# An antibody Fv against ImpM, mutation by mutation

## The starting design

The starting design is an antibody Fv, a paired heavy-chain and light-chain variable domain, set against the type VI secretion system protein ImpM from Xanthomonadales. Every structure and binding effect here is computed in silico, not measured.

Target sequence, possibly a single domain: MFAASVVGEFGFFGKIPALGDFVTRSLPRDQVGLADEWMQHGLFTLRSISETWLDSYLVAPVWQFILPAGIWSPAPLCGALMPSVDRVGRYFPVIAFAPIGIDPMAEAAMLWRRMSRLAQVLPSVLHQQLDAETTLGLLQDPHINDAEDWRRILSLDDFNAYGDKSIWWSERTQYSPLREINHRGKPDADLFLRLFGH

Starting Fv: VH: EVQLVESGGGLVQPGGSLRLSCAASGFTSIRVYIHWVRQAPGKGLEWVASILRALILISYADSVKGRFTISADTSKNTAYLQMNSLRAEDTAVYYCARQRVRYDDGDRRGFDYWGQGTLVTVSS VL: DIQMTQSPSSLSASVGDRVTITCRASQSISSSLAWYQQKPGKAPKLLIYSASTLQSGVPSRFSGSRSGTDFTLTISSLQPEDFATYYCQQYYLLTLTFGQGTKVEIK

Predicted structure:
């Protein structure tokens, strides 16, 4: 009955500069565990293979993503992640995500606009050092005032909500071009290296 | 040679605004924090604000939140401090300083280079 | 915020004396503490970081130590050029704080 949103309620997990430890808001515990395991292993791997890992980590863009059903959740997930840091300067990403409906492409324009807004506001956590409750409120406040042409970045025909392929993309920054990455199966260390390692 | 040069200080009335600049040379500023530290006449050092350019990670002292804005221009290797709603107690010499981060562990260090400071006087 | 309490606020000593300045943090800051020297009319100069690591170019008569939340700057044999005000500074948090300073006067 709900035509209002293809996307469920966003929550987030990771480190934010306002707090001295890991923070979670409005995400199922098992999904947090999967994200945490992936990012911990990914960051460990990046640090193990790169003497200059911090240079690539610090300039990684905001990555947006869609995961198919059965990867971290029975439902497909959409979200964004970026490099982050806690109050004492320890580096670890912040990730925000929400479930999307069974047919996420039925209202693709709404999905892309919501994801674009998520990517635009997530950096405010660092820029303004938002606390956890303010961060959650910002992520869950759906505004429809987005950049156009998001459909040109992603092919709707390539995503299968019941497949095994996730799609990851970034916005253009002064440090990196717009990028798209496809990944099969669960997020792993190779994916993390492609997102944060260059 | 590493150098930091502040500019933009001067005399301003209460409620006024000034913009300070910290021009950096001799290093790439992407992986360093740039800090503003002030010192009122006859007083100690007070940290004001910082920026890590790469993440655009910005921190403020409580005494200046909402009034001061720190920013950076990577093309000019320059950090800025926009000071609005100035008060008499903002009168100080304003220094900019560099804090490096180690490659191997990400640990921060002390402020290894300082500018010579620029004086801001807020008085009627 | 973390408060940094320095003592003494001032002291007088003779050339050759051993001088000790203490700084106490209001909570644990690990070893994320720096010491600075500032002479009148000049910018501060970094002496020690990470509580005990001597900055390059700083004379070996300067040393730092930590015991819990208490930090100490020691000048083993005071020289005429050591007349200055000394500040400790925590950088454990992204929001930084300095001690109020210790003025060292040469007799």
């Amino acid at each position: 009955m709900f035509a209002a949103s293809v996307v469920g309620e966003f929550g987030f997990f990771g480190k934010i500069p306002a707090l001295g430890d890991f923070v979670t808001r409005s995400l199922p515990r098992d999904q947090v565990g999967l994200a945490d395991e992936w990012m911990q292993h990914g960051l460990f791997t990046l640090r193990s293979i790169s003497e200059t890992w911090l240079d690539s980590y610090l300039v990684a863009p905001v990555w947006q993503f869609i995961l198919p059903a059965g990867i971290w959740s029975p439902a497909p997930l959409c979200g964004a992640l970026m490099p982050s840091v806690d109050r004492v300067g320890r580096y670890f990403p912040v990730i925000a995500f929400a479930p999307i409906g069974i047919d996420p492409m039925a209202e693709a324009a709404m999905l892309w606009r919501r994801m674009s807004r998520l990517a635009q506001v997530l950096p405010s956590v660092l820029h303004q050092q938002l606390d956890a409750e303010t961060t959650l409120g910002l992520l869950q406040d759906p505004h429809i005032n987005d950049a156009e042409d998001w459909r040109r970045i992603l092919s709707l025909d390539d995503f299968n909500a019941y497949g095994d392929k996730s799609i990851w993309w970034s916005e253009r920054t002064q440090y990196s071009p717009l990028r798209e990455i496809n990944h099969r199966g669960k997020p792993d260390a190779d994916l993390f290296l492609r997102l944060f390692g260059h | 040679e590493v150098q930091l040069v502040e500019s933009g200080g001067g005399l301003v009335q209460p409620g006024g605004s000034l913009r300070l600049s910290c021009a950096a040379s001799g290093f790439t500023s992407i992986r360093v924090y740039i800090h503003w530290v002030r010192q009122a006449p006859g007083k100690g050092l007070e940290w004001v604000a910082s920026i890590l350019r790469a993440l655009i990670l910005i921190s403020y002292a409580d005494s200046v939140k909402g009034r001061f804005t720190i920013s950076a221009d990577t093309s000019k290797n320059t950090a800025y401090l926009q000071m609005n709603s100035l008060r008499a107690e903002d009168t100080a010499v304003y220094y900019c300083a560099r804090q490096r981060v180690r490659y191997d562990d990400g640990d921060r260090r002390g402020f290894d280079y300082w500018g010579q400071g620029t004086l801001v006087t807020v008085s009627s | 915020d973390i408060q940094m309490t320095q003592s003494p606020s001032s002291l007088s000593a003779s050339v050759g004396d051993r001088v000790t300045i203490t700084c106490r943090a209001s909570q644990s800051i690990s070893s994320s503490l720096a010491w600075y020297q500032q002479k009148p009319g000049k910018a501060p100069k970094l002496l020690i970081y990470s509580a005990s690591t001597l900055q390059s170019g700083v004379p070996s008569r300067f040393s730092g130590s930590r015991s819990g939340t208490d930090f100490t700057l020691t000048i083993s044999s005071l020289q005429p050029e050591d007349f200055a005000t000394y500040y400790c500074q925590q950088y454990y948090l992204l929001t930084l704080t300095f001690g109020q300073g210790t003025k060292v006067e040469i007799k």

Numbering runs sequentially along each chain and follows no antibody scheme.

The heavy chain supplies much of the interface. Its CDR-H2 loop lays L55 and L57 across a hydrophobic patch formed by the target's P17, L58, P83, V85 and L126. In CDR-H1, heavy-chain R31 forms a salt bridge with target D55, while CDR-H3 lies along target residues T52 to D55. The light chain meets the target's R87 and V88 through CDR-L3.

Each candidate is made from the best design so far, called the incumbent, and compared with it.

## Heavy-chain I58L

Predicted affinity after heavy-chain I58L stands far above that of the starting design. The original isoleucine, in CDR-H2, makes a backbone hydrogen bond to target Q129. Leucine keeps it, adds a backbone-to-backbone hydrogen bond with target L126 and rests against target H127. Neighboring heavy-chain L57 also reaches target Q129.

The two side chains are isomers, but isoleucine branches right beside the backbone. Moving that branch outward may let the loop settle closer to the target. This candidate becomes the incumbent.

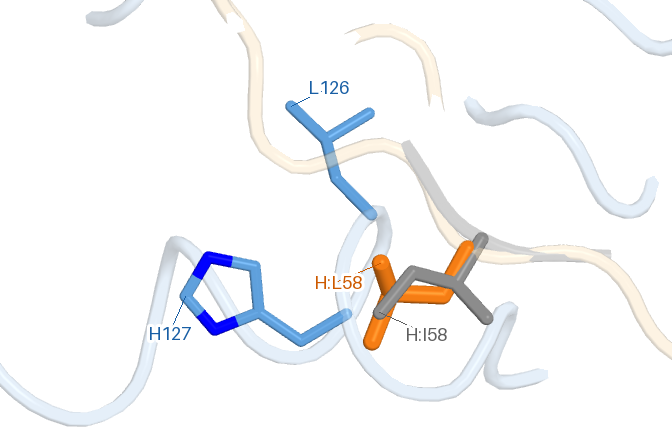
Heavy-chain I58L near target L126 and H127, with the old side chain gray, the new one orange and target residues blue. Each close-up shows one of several predicted models, with close polar atoms joined by dashes; only those that persist from model to model count as bonds in the text.

## Heavy-chain L57V/D104R

The binder bearing heavy-chain L57V/D104R is predicted to underperform the incumbent by a wide margin. Valine at 57 still meets target P17, V85 and L126 but no longer reaches Q129. In CDR-H3, arginine at 104 retains the backbone hydrogen bond to target W53 and adds a salt bridge with target E51, and heavy-chain Y103 gains contact with target T52.

The shorter valine may fill the hydrophobic patch less well, though the two mutations cannot be judged separately here. Both are dropped.

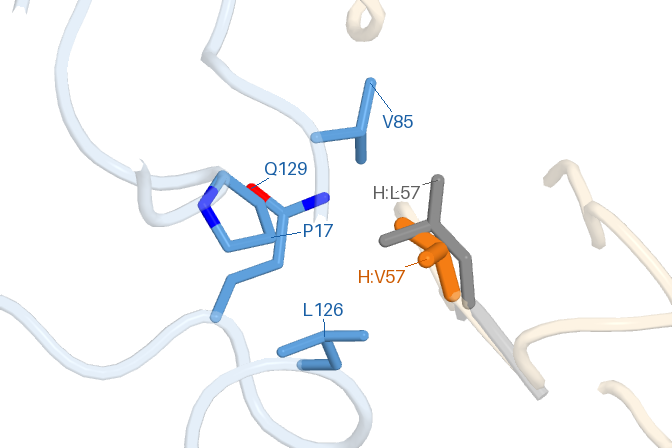
Heavy-chain L57V with target P17, V85, L126 and Q129.

## Heavy-chain L57K

For heavy-chain L57K, the model predicts severely impaired binding. Leucine nestles among target P17, V85, L126 and Q129, whereas the lysine variant cannot be placed reliably, so its contacts are unknown. Burying a charge in this largely nonpolar spot would plausibly be costly. Leucine stays.

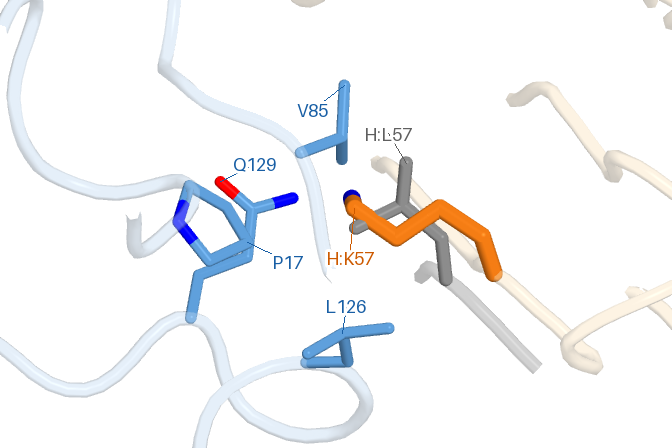
Heavy-chain L57K with target P17, V85, L126 and Q129.

## Heavy-chain R108I

Computed affinity after heavy-chain R108I falls far below the incumbent's. This CDR-H3 arginine only grazes target V88, and isoleucine makes no consistent contact.

The larger changes occur elsewhere. Heavy-chain R102 gains a backbone hydrogen bond to target Y91, and heavy-chain Y103 engages target L54 and D55. However, heavy-chain L57 loses target V85, and the backbone bonds from heavy-chain L58 to target L126 and from heavy-chain D104 to target W53 disappear. The arginine may therefore help hold the loops in position, and it is retained.

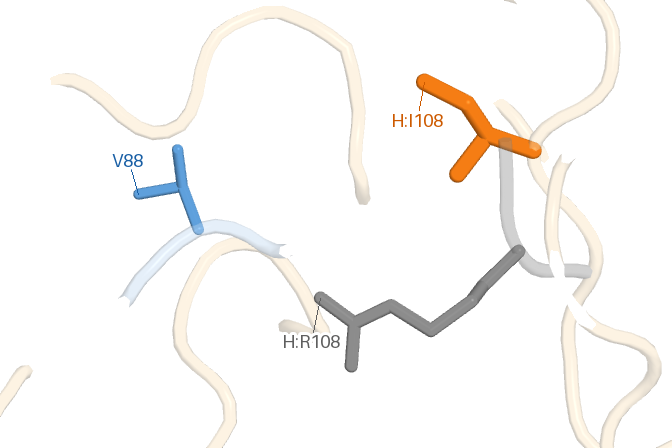
Heavy-chain R108I beside target V88.

## Heavy-chain V101S/light-chain L94I

The candidate bearing heavy-chain V101S/light-chain L94I is expected to do much worse than the incumbent. Heavy-chain V101 brushes target L54 and Y91, while light-chain L94 lies against target R87 and shares a backbone-to-backbone hydrogen bond with it. The double mutant has no dependable modelled position.

Serine removes nonpolar bulk from CDR-H3, and isoleucine's early branch could disturb the backbone pairing in CDR-L3. Either or both could be responsible, and neither is kept.

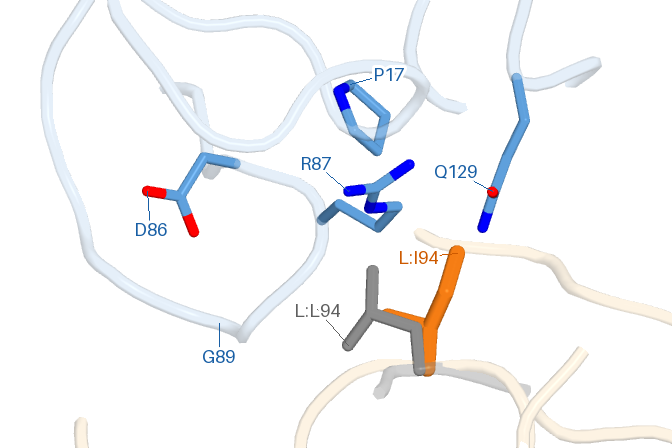
Light-chain L94I, laid onto the earlier design's pose, with target P17, D86, R87, G89 and Q129.

## Heavy-chain R31K

The model's forecast for heavy-chain R31K is greatly weakened binding. Lysine preserves the salt bridge with target D55 and leans against that residue, but gives up arginine's contact with target L54. Heavy-chain L55 and Y103 pick up target V85 and L54, respectively. Meanwhile, heavy-chain L58 loses its links to target L126 and H127, and heavy-chain D104 loses its bond to target W53.

Charge alone is apparently insufficient: arginine's longer reach and flat guanidinium group may help seat the whole Fv. R31 remains.

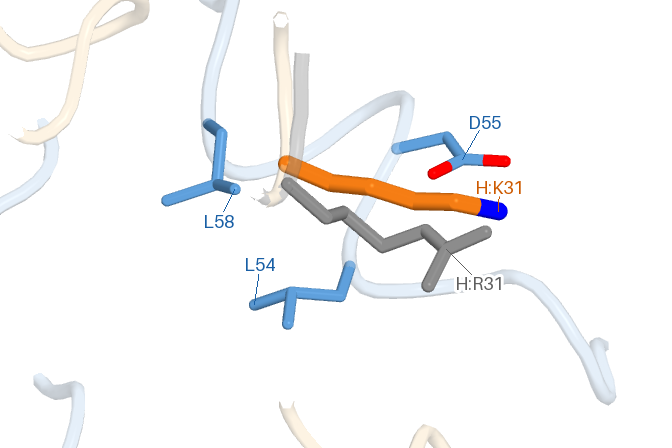
Heavy-chain R31K with target L54, D55 and L58.

## Light-chain Y92M

Predicted affinity after light-chain Y92M stands below that of the incumbent. Both side chains touch target V88, so the contacts do not explain the difference. A rigid aromatic ring may cover the valine better than flexible methionine does. Tyrosine stays.

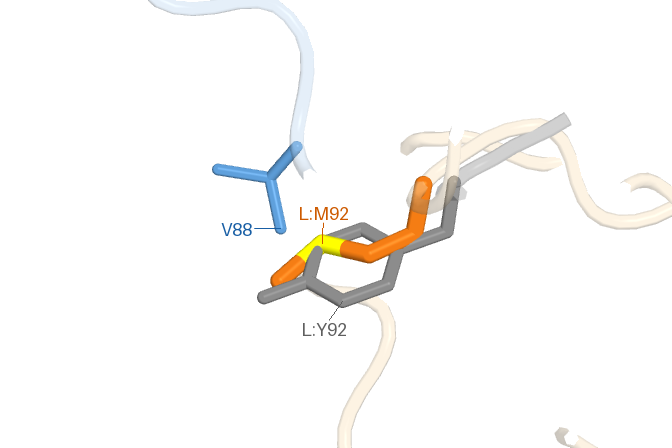
Light-chain Y92M beside target V88.

## Heavy-chain A54N

The binder bearing heavy-chain A54N underperforms the incumbent in the prediction. This CDR-H2 alanine rests on target L58. Asparagine keeps that contact, reaches target V59 and hydrogen-bonds to target Y175. Those additions may not repay the cost of fitting a larger, polar group beside hydrophobic helix residues. The mutation is set aside.

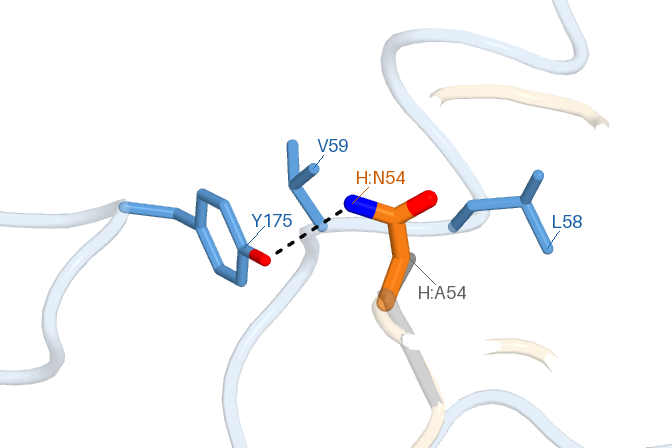
Heavy-chain A54N with target L58, V59 and Y175.

## Heavy-chain R53T

For heavy-chain R53T, the model predicts improved binding. Arginine and threonine alike only skim target Y175, so the contacts offer no explanation. Perhaps CDR-H2 benefits from shedding a long, charged side chain that has no strong partner on the target. This candidate becomes the incumbent, carrying I58L and R53T.

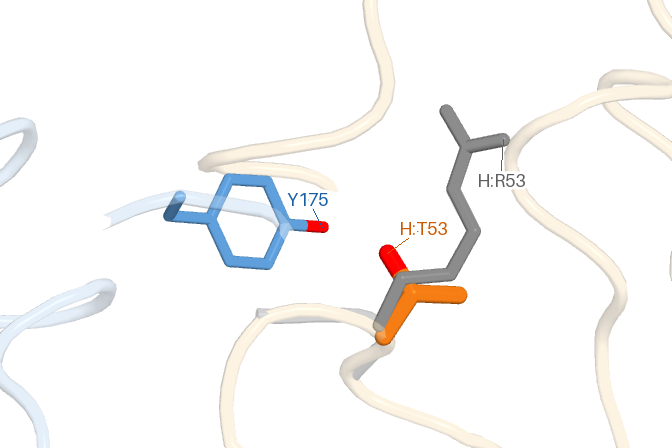
Heavy-chain R53T near target Y175.

## Heavy-chain I56G/Y103S

Modelled affinity after heavy-chain I56G/Y103S stands above the incumbent's. At 56, isoleucine's contact with target H127 gives way to glycine's faint touch on target L126 and H127. At 103, tyrosine has only marginal contact with target E51, W53 and L54 in the incumbent. Serine hydrogen-bonds to the backbone of target E51, sits against T52 and bonds to W53 through its own backbone. Heavy-chain L55 also gains target V85.

Glycine may relax the CDR-H2 loop, and serine may let CDR-H3 approach more closely, but the credit cannot be divided. Both mutations pass into the new incumbent.

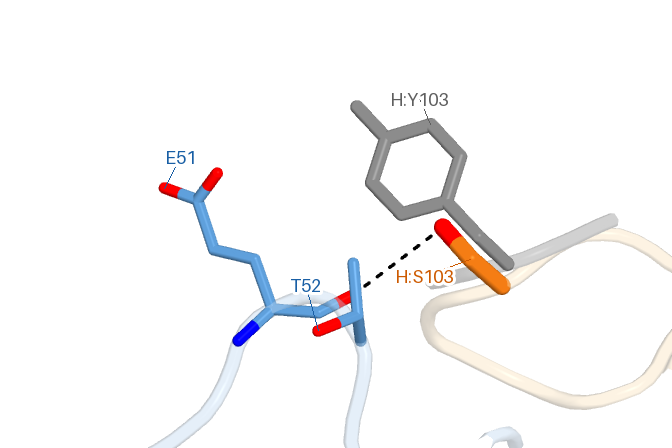
Heavy-chain Y103S with target E51 and T52.

## Light-chain L93A

The candidate bearing light-chain L93A is predicted to perform much like the incumbent. Leucine lies against target R87, while alanine makes only glancing contact with target R87 and V88. The leucine's bulk thus seems to contribute little. With no clear gain, the incumbent stands.

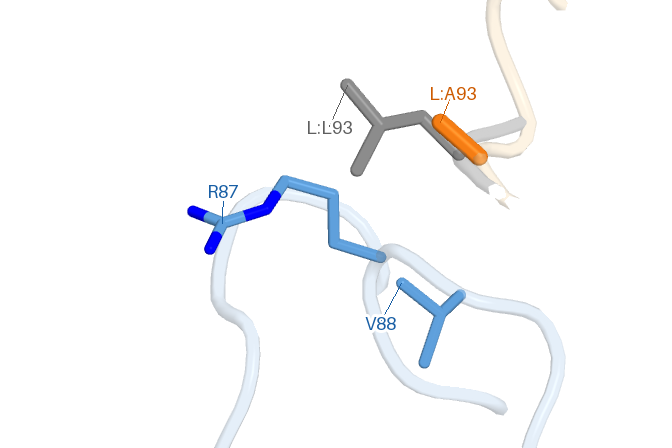
Light-chain L93A with target R87 and V88.

## Heavy-chain I30V

For heavy-chain I30V, computed binding is essentially unaltered. This CDR-H1 isoleucine touches target D55, L58 and V59. Valine, one carbon smaller, keeps D55 and V59 but loses L58. That contact appears dispensable, perhaps because CDR-H2 also covers target L58. The mutation is not carried forward.

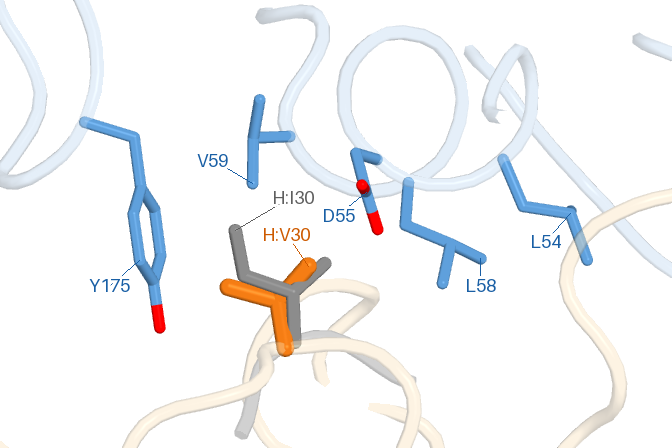
Heavy-chain I30V with target L54, D55, L58, V59 and Y175.

## Heavy-chain A54L

Expected affinity after heavy-chain A54L lies below that of the incumbent. Leucine extends alanine's contact with target L58 to target V59 and Y175. However, heavy-chain I30 loses target V59, and heavy-chain S103 loses its hydrogen bond to the backbone of target E51.

Both polar asparagine and nonpolar leucine fare worse here, which suggests crowding more than polarity. Alanine stays.

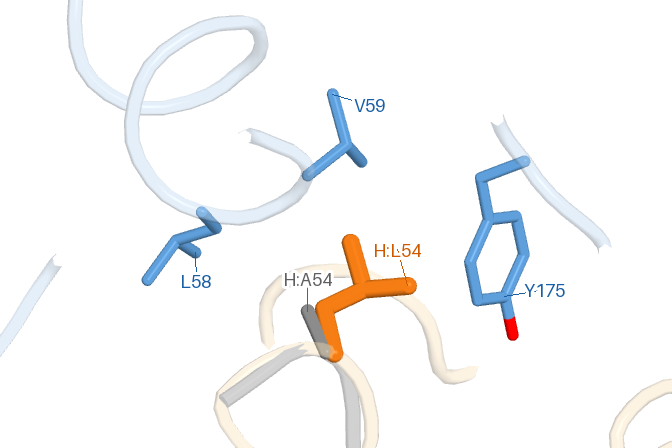
Heavy-chain A54L with target L58, V59 and Y175.

## Heavy-chain L55Y

The binder bearing heavy-chain L55Y is predicted to fall far short of the incumbent. Leucine sits amid target L58, P83, V85 and L126, while the tyrosine variant yields no trustworthy arrangement of the complex. A rigid ring with a polar hydroxyl is probably too much for this hydrophobic site. Leucine is retained.

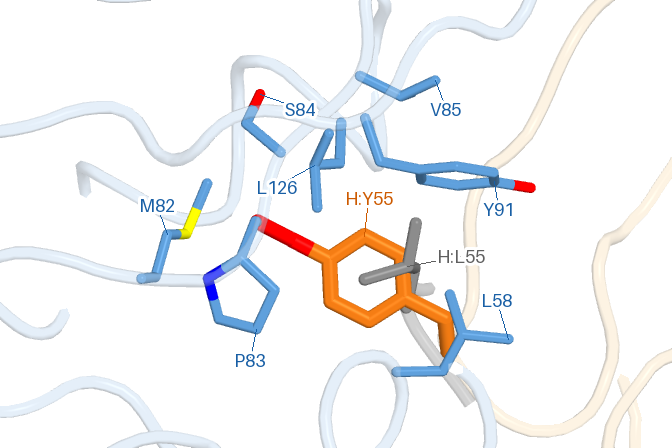
Heavy-chain L55Y with target L58, M82, P83, S84, V85, Y91 and L126.

## Heavy-chain D104K

For heavy-chain D104K, the model predicts little change in binding. Aspartate and lysine both hydrogen-bond to target W53 through their backbone, which may be why reversing the charge matters so little. Heavy-chain L57 loses target Q129 without evident cost.

This tolerance hints that valine was the problem in L57V/D104R, and that the lost Q129 contact alone was not the reason, although lysine is an imperfect stand-in for arginine. The incumbent is unchanged.

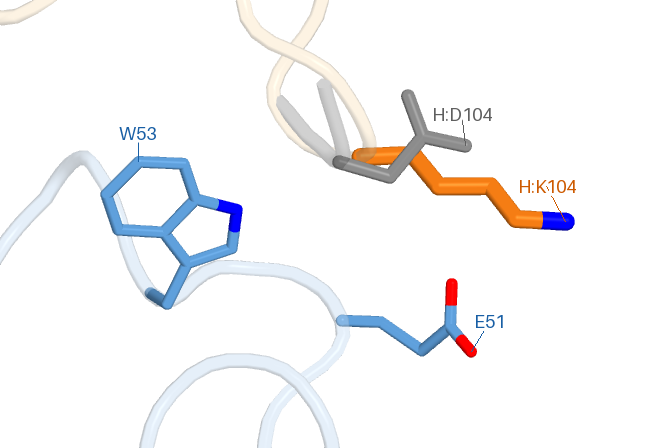
Heavy-chain D104K with target E51 and W53.

## Heavy-chain A54P

Predicted affinity after heavy-chain A54P is about level with the incumbent's. Proline keeps alanine's contact with target L58 and adds target V59 and Y175, while heavy-chain L57 loses target Q129.

Asparagine and leucine reach the same target residues yet fare worse, so proline's compact ring may simply avoid the crowding. Alanine is kept.

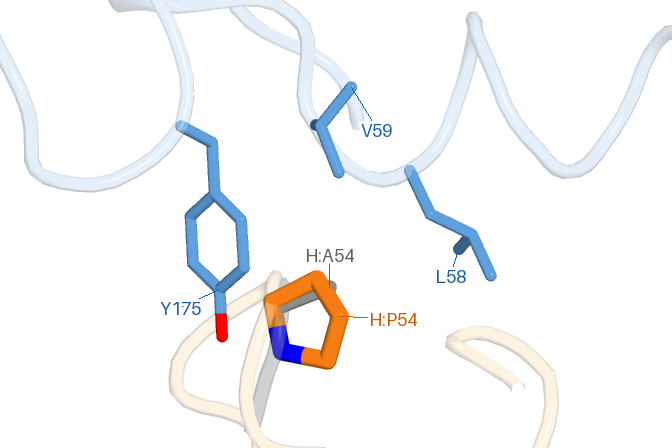
Heavy-chain A54P with target L58, V59 and Y175.

## The final design

The best design overall carries heavy-chain R53T/I56G/I58L/Y103S and the original light chain. It is predicted to bind far better than the start, and its interface is modelled with confidence.

Final Fv: VH: EVQLVESGGGLVQPGGSLRLSCAASGFTSIRVYIHWVRQAPGKGLEWVASILTALGLLSYADSVKGRFTISADTSKNTAYLQMNSLRAEDTAVYYCARQRVRSDDGDRRGFDYWGQGTLVTVSS VL: DIQMTQSPSSLSASVGDRVTITCRASQSISSSLAWYQQKPGKAPKLLIYSASTLQSGVPSRFSGSRSGTDFTLTISSLQPEDFATYYCQQYYLLTLTFGQGTKVEIK

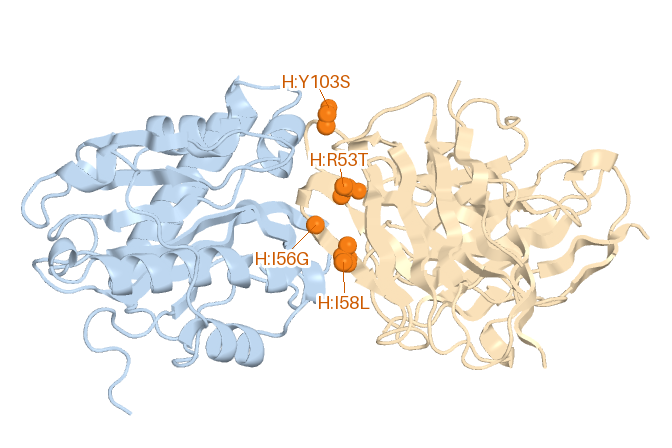
The final complex, with the target pale blue, the binder pale orange and side chains that differ from the start as orange spheres.

## What this target wants from a binder

The predictions favor an interface centered on CDR-H2. Leucines at heavy-chain 55 and 57 cover the target's hydrophobic patch around V85 and L126, and leucine at heavy-chain 58 accompanies backbone bonding to target L126 and Q129. Heavy-chain 54 suits a compact residue, alanine or proline, and threonine is preferred to arginine at heavy-chain 53. Glycine at heavy-chain 56 and serine at 103 are favored as a pair, with the serine bonding to the target's E51 and W53.

Around that center, the predictions favor arginine at heavy-chain 31, facing target D55, and at heavy-chain 108, which hydrogen-bonds to the backbone of target V88 in the final design. Tyrosine is preferred at light-chain 92. Heavy-chain 30 and 104 and light-chain 93 tolerate the single mutations tried.

The modelled results argue against a charge at heavy-chain 57, tyrosine at 55, protruding side chains at 54, and changing heavy-chain V101 and light-chain L94 together to serine and isoleucine. On this target, an extra contact is no guarantee of better predicted binding, and preserving the close fit of the loops appears to matter more.